User: Which surface does this nanobody cover on its target, a DUF3606 domain-containing protein from Erwiniaceae?

Target: MKNPIQRRSPDDLSQVEIREQWQITYWTQELRTTQERLTRAIRERGPTTEQVRDWLEQNPPPRRPTQTSNGIKG

Starting nanobody: EVQLVESGGGLVQAGGFLRLSCELRGSTSGLFALAWFRQAPGKEREFVAGMGVRAYYAEFVKGRFTISRDNAKSTVYLQMSSLKPEDTAIYFCARLKRGYDWSDPSDYDYWGRGTQVTVSS

Backbone model:
């Protein structure tokens, strides 16, 4: 069962915008992280997807997440 | 107007290689998620691979195909290797409009015309 409003895909995957709940849901799932870590990455590095991914890679969480993937980069 | 233009299909022997391309043309002011589907005669269209921020693959791919993106060209590629006769199909490129479940064709708003891939034994 789908909720169209909550399952939207961003129009621009080069920017991490988390102003609405559907955006937060999208980016936390896609980058396998939390809203808090996304907020920190944007604040400390910048809002582009590359900047956020770079921050997340250089600042791993204290415990090992299950989503460590070797093939994420394009 | 938005268009998806596939290329790279053809006839290849089993075990061979092909590289499919999908170019997104038209009003493209952002970076969109794109996917490959395939449809064999008498079968339903099925998800093959998708490129959002990261790559996603259907289980039957089993590492044989690799999806990649060239953002400067608004183009997504499907590098196919170890091709089998079962891979024979029309391959379609599609743009994801909504959702996180790549496999549902109703979540895509634009489709290309497709490119034929035929794998002979």

Advisor: It covers the target loop from Arg7 to Ser14 and a helical patch around Trp27, Glu30 and Arg53. CDR1 and CDR3 meet the loop, while CDR2 reaches the helices. Numbering runs sequentially along each chain, without an antibody scheme. All structures and outcomes here are computed predictions, not measurements.

User: What does V53A in CDR2 do?

Advisor: It ranks worse than the start. Binder Val53 rests against target Leu13, Trp27 and Glu30, and its backbone hydrogen-bonds to target Arg53. Alanine probably underfills this patch, though the design has no reliable pose to confirm it.

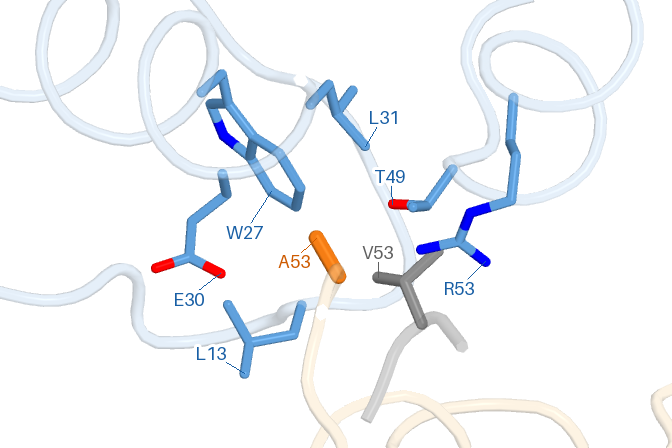
V53A beside target Leu13, Trp27 and Glu30, with the old side chain gray, the new one orange and target residues blue. Only one of the repeated predictions is pictured each time, with dashes for its possible hydrogen bonds; the text counts only contacts that most of the models share.

User: And G30D+R98V+Y100W?

Advisor: Predicted affinity falls relative to the start. Binder Gly30 in CDR1 only grazes target Asp12, while Arg98 and Tyr100 in CDR3 brush the loop around target Arg7 and Arg8. The new arrangement is uncertain, and no single substitution can be blamed.

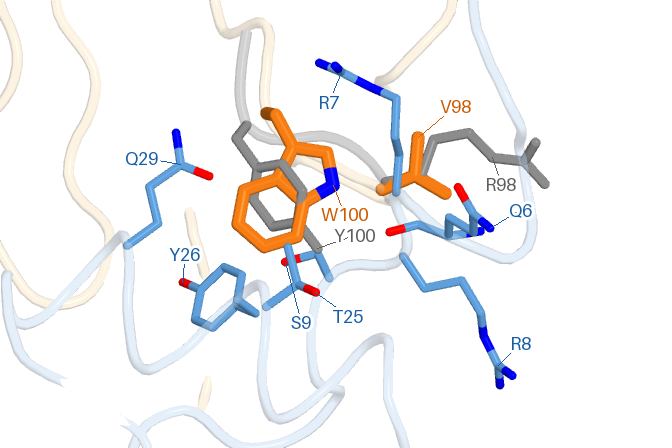
Y100W and R98V overlaid on the earlier pose, near target Arg7, Arg8 and Tyr26.

User: How does R54F in CDR2 fare?

Advisor: It is expected to be a weaker binder than the start. Binder Arg54 lies near target Arg32, so phenylalanine might seem to relieve a repulsion. It cannot be placed confidently, and the contacts do not explain the loss.

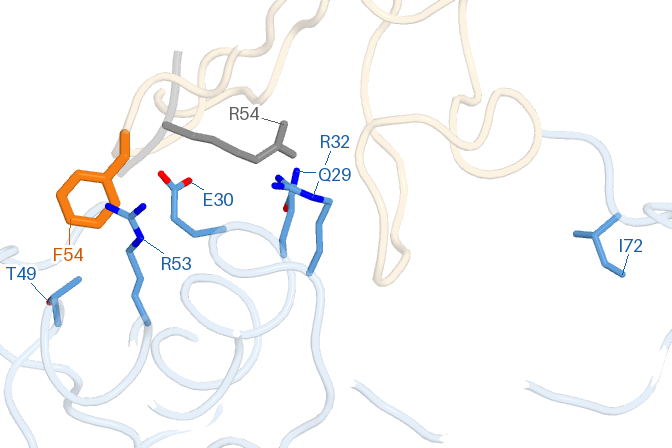
R54F with target Gln29, Glu30 and Arg32.

User: What about S29R in CDR1?

Advisor: It ranks about the same, so the start remains the best design so far. Binder Ser29 has no steady contact to lose, which may explain the tolerance. Where the arginine would sit is unresolved.

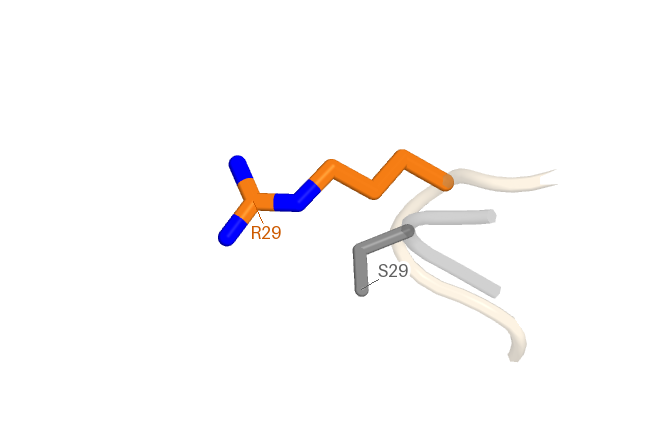
S29R overlaid on the earlier pose, with no target residue near enough to draw.

User: What happens with L31R+A33W+D107Y?

Advisor: The combination is predicted to destabilize the complex. In CDR1, binder Leu31 lies against target Leu13 and Ser14 and makes backbone hydrogen bonds to Asp12 and Leu13. Binder Ala33 skims that same leucine, and Asp107 in CDR3 has no steady partner. Added charge and bulk may disturb the CDR1 fit, but no dependable pose shows this.

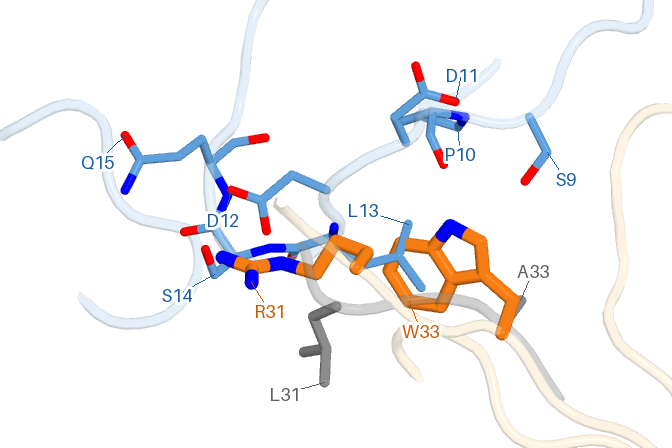
L31R and A33W overlaid on the earlier pose, by target Asp12, Leu13 and Ser14.

User: And G99Q in CDR3?

Advisor: It ranks better and becomes the best design so far. Binder Gly99 pairs backbone to backbone with target Arg7, whereas Gln99 leans on target Lys2, and binder Tyr100 now packs against target Arg8. The longer polar side chain may help CDR3 settle along the target's N-terminal stretch.

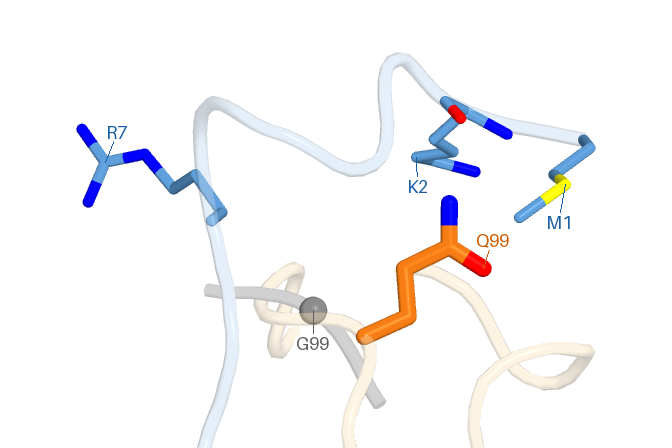
G99Q near target Met1, Lys2 and Arg7, with the old binder overlaid on the new pose.

User: With Gln99 kept, what does L31Y+V53E+Y56L do?

Advisor: Predicted affinity falls sharply. Beforehand, binder Leu31 holds the target loop, Val53 sits among target Leu13, Tyr26, Trp27, Glu30 and Leu31, and binder Tyr56 in CDR2 hydrogen-bonds to that glutamate. No trustworthy pose emerges. Putting an acid beside target Glu30 while removing its hydroxyl partner is plausibly costly, but the effects cannot be separated.

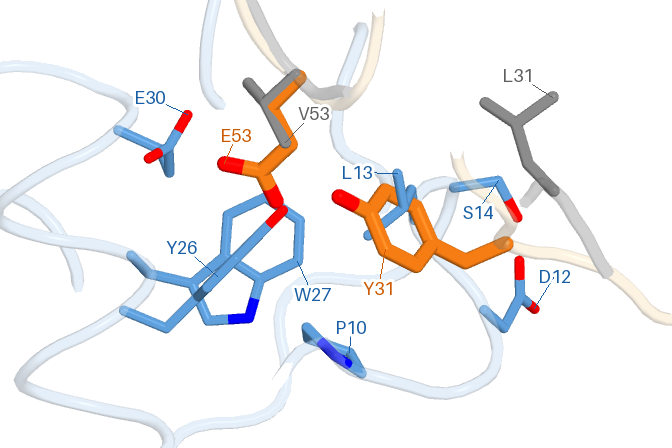
V53E and L31Y overlaid on the earlier pose, near target Leu13, Trp27 and Glu30.

User: What about L31V alone?

Advisor: Predicted affinity is essentially unchanged, and binder Leu31 stays. Valine keeps the backbone bonds to target Asp12 and Leu13 and the packing against Leu13 and Ser14, suggesting that a smaller aliphatic side chain suffices.

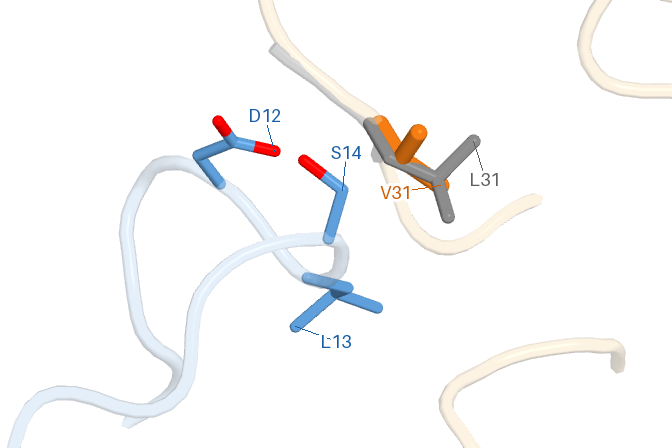
L31V against target Asp12, Leu13 and Ser14.

User: How does R54W compare?

Advisor: It ranks far worse. In the best design so far, binder Arg54 forms a salt bridge with target Glu30, despite the nearby target Arg32. Tryptophan's placement is uncertain, but it cannot supply that charge. Together with R54F, this suggests that aromatic rings suit this charged spot poorly.

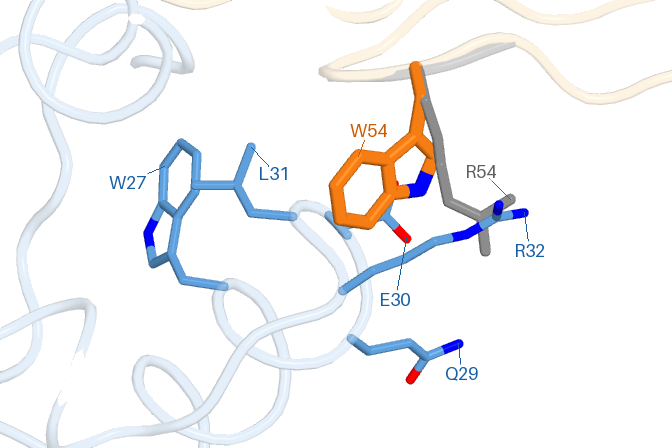
R54W overlaid on the earlier pose, beside target Glu30 and Arg32.

User: And F32K in CDR1?

Advisor: It is predicted to stabilize the complex and is carried forward with G99Q. Binder Phe32 only brushes target Asp11 and Leu13, whereas lysine hydrogen-bonds to the Asp11 backbone. A flexible, positive donor probably suits this acidic stretch better than a ring.

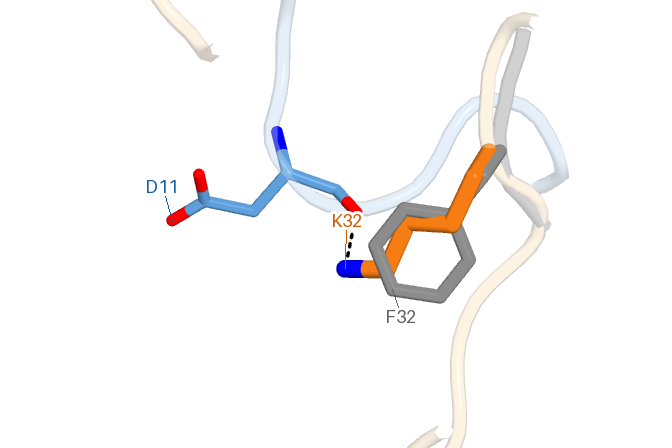
F32K beside target Asp11.

User: What does G52L in CDR2 do?

Advisor: This design is expected to be a much weaker binder. Binder Gly52 scarcely reaches target Leu13, while leucine packs against it, and the backbones of binder Val53 and Arg54 gain hydrogen bonds to target Glu30. However, Val53 loses its packing with target Tyr26 and Leu31 and its bond to target Arg53. The added bulk may push CDR2 out of position.

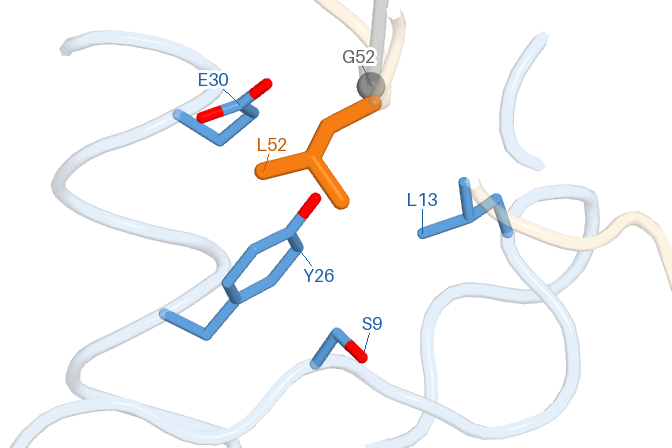
G52L among target Ser9, Leu13, Tyr26 and Glu30.

User: And V53K?

Advisor: It is predicted to destabilize the complex greatly. Binder Val53 occupies the largely hydrophobic patch around target Leu13, Tyr26 and Trp27. Lysine gives no convincing pose; burying its long, charged side chain probably costs more than any attraction to target Glu30 returns.

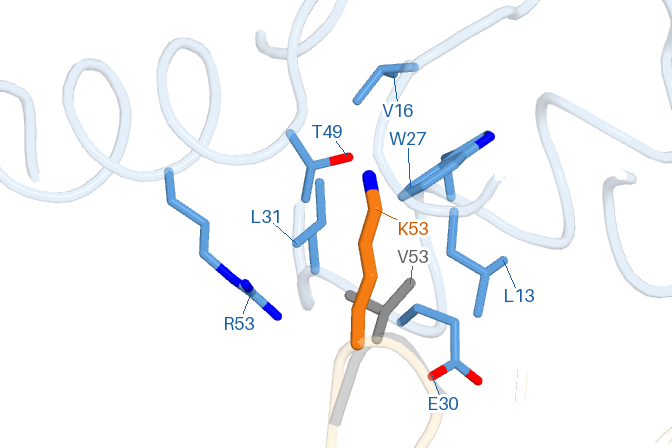
V53K overlaid on the earlier pose, near target Leu13, Trp27, Glu30 and Arg53.

User: How does L31H+R54Q+R98W fare?

Advisor: It ranks far below the best design so far. There, binder Leu31 grips the loop at target Leu13, binder Arg54 rests on target Glu30, and binder Arg98 has a salt bridge to target Asp11 and a backbone bond to Ser9. Tryptophan cannot keep that salt bridge, but the new geometry is unclear and any of the substitutions could contribute.

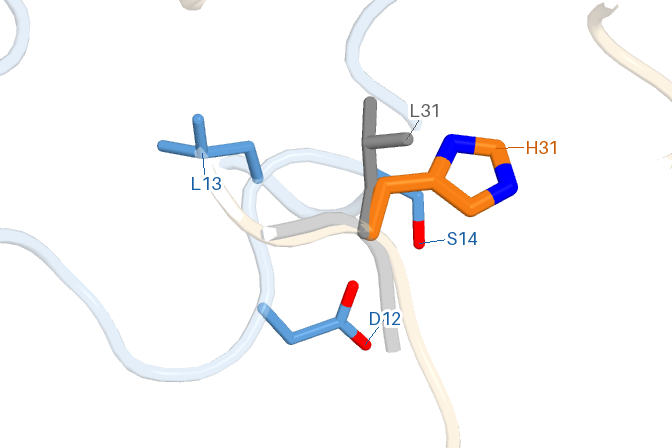
L31H with target Asp12, Leu13 and Ser14.

User: What about K32F+A33Y+V53I?

Advisor: Predicted affinity drops steeply. The reversion removes the lysine that bonds to target Asp11, while the other substitutions enlarge binder Ala33 and Val53, both next to target Leu13. Crowding is possible, but the design cannot be positioned reliably, and isoleucine's own effect is unknown.

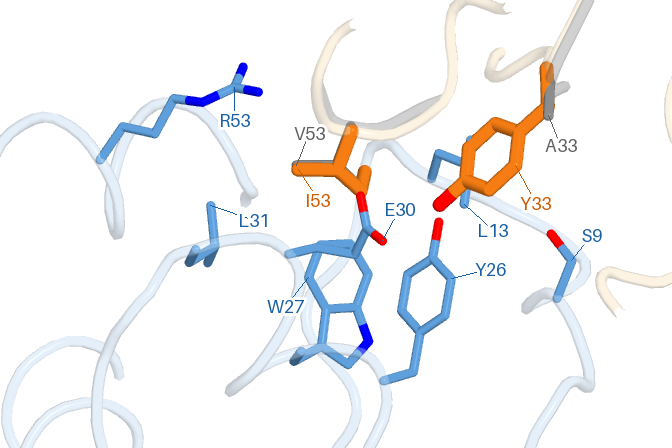
V53I and A33Y overlaid on the earlier pose, near target Leu13, Tyr26 and Trp27.

User: And Y100T in CDR3?

Advisor: It ranks worse. Binder Tyr100 lies across target Arg7, Arg8, Ser9 and Tyr26, with a backbone bond to Arg7. Threonine packs only against target Gln6, so the broad ring seems to help hold CDR3 along the loop.

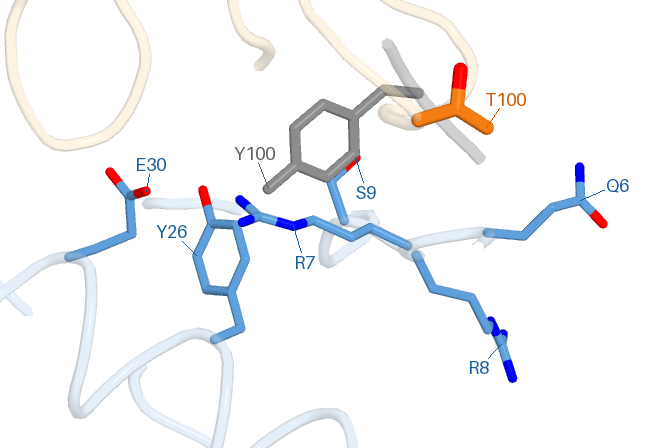
Y100T with target Gln6, Arg7, Arg8, Ser9 and Tyr26.

User: What does G30S+K32R+G52A do?

Advisor: Predicted affinity rises, and all three substitutions are kept. Binder Ser30 packs against target Asp12, which glycine only grazes. Binder Arg32 rests on target Asp11 in place of lysine's hydrogen bond, and binder Ala52 lightly touches target Leu13, Tyr26 and Glu30.

Binder Val53 gains target Thr49 but loses its packing with target Leu13, Tyr26 and Leu31. Both it and binder Arg54 gain backbone bonds to target Glu30. Those bonds also appear with G52L, so they cannot alone explain the gain, and no single substitution can take credit.

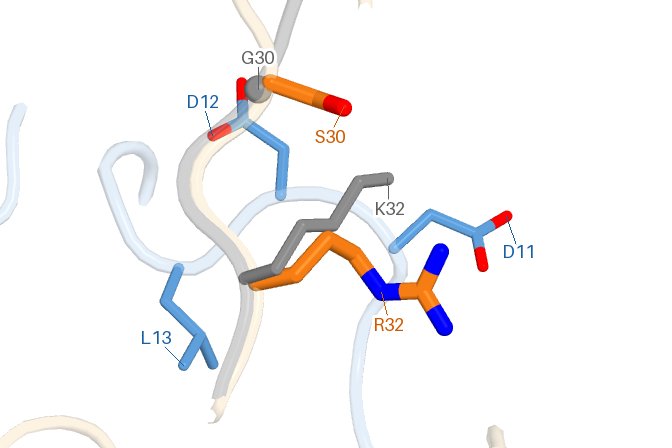
K32R and G30S beside target Asp11, Asp12 and Leu13.

User: Which design is best overall?

Advisor: The one carrying G30S+F32R+G52A+G99Q. It ranks far better than the start, and its interface is predicted with moderate confidence.

Final nanobody: EVQLVESGGGLVQAGGFLRLSCELRGSTSSLRALAWFRQAPGKEREFVAGMAVRAYYAEFVKGRFTISRDNAKSTVYLQMSSLKPEDTAIYFCARLKRQYDWSDPSDYDYWGRGTQVTVSS

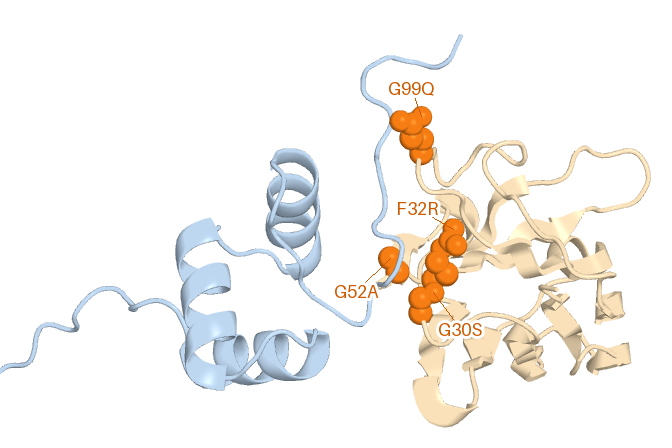
The whole final complex, with the target pale blue, the binder pale orange and side chains that differ from the start as orange spheres.

User: What does this target want from a binder?

Advisor: Along target Asp11 to Ser14, the predictions favor leucine or valine at binder position 31, with its backbone bonds intact, and lysine or arginine at 32. In CDR3 they favor Gln99 and the ring of Tyr100 along target Arg7 to Ser9. The final model also pairs binder Arg98 with target Asp11, and binder Asp104, Ser106 and Asp107 with target Lys2, though no single substitution tests these.

Around target Trp27 and Glu30, they favor a compact hydrophobic Val53 and a charged Arg54 on the binder, with Tyr56 supplying a hydrogen bond and glycine or alanine at 52. They disfavor leucine at binder position 52, alanine or lysine at 53, aromatic rings at 54 and threonine at 100.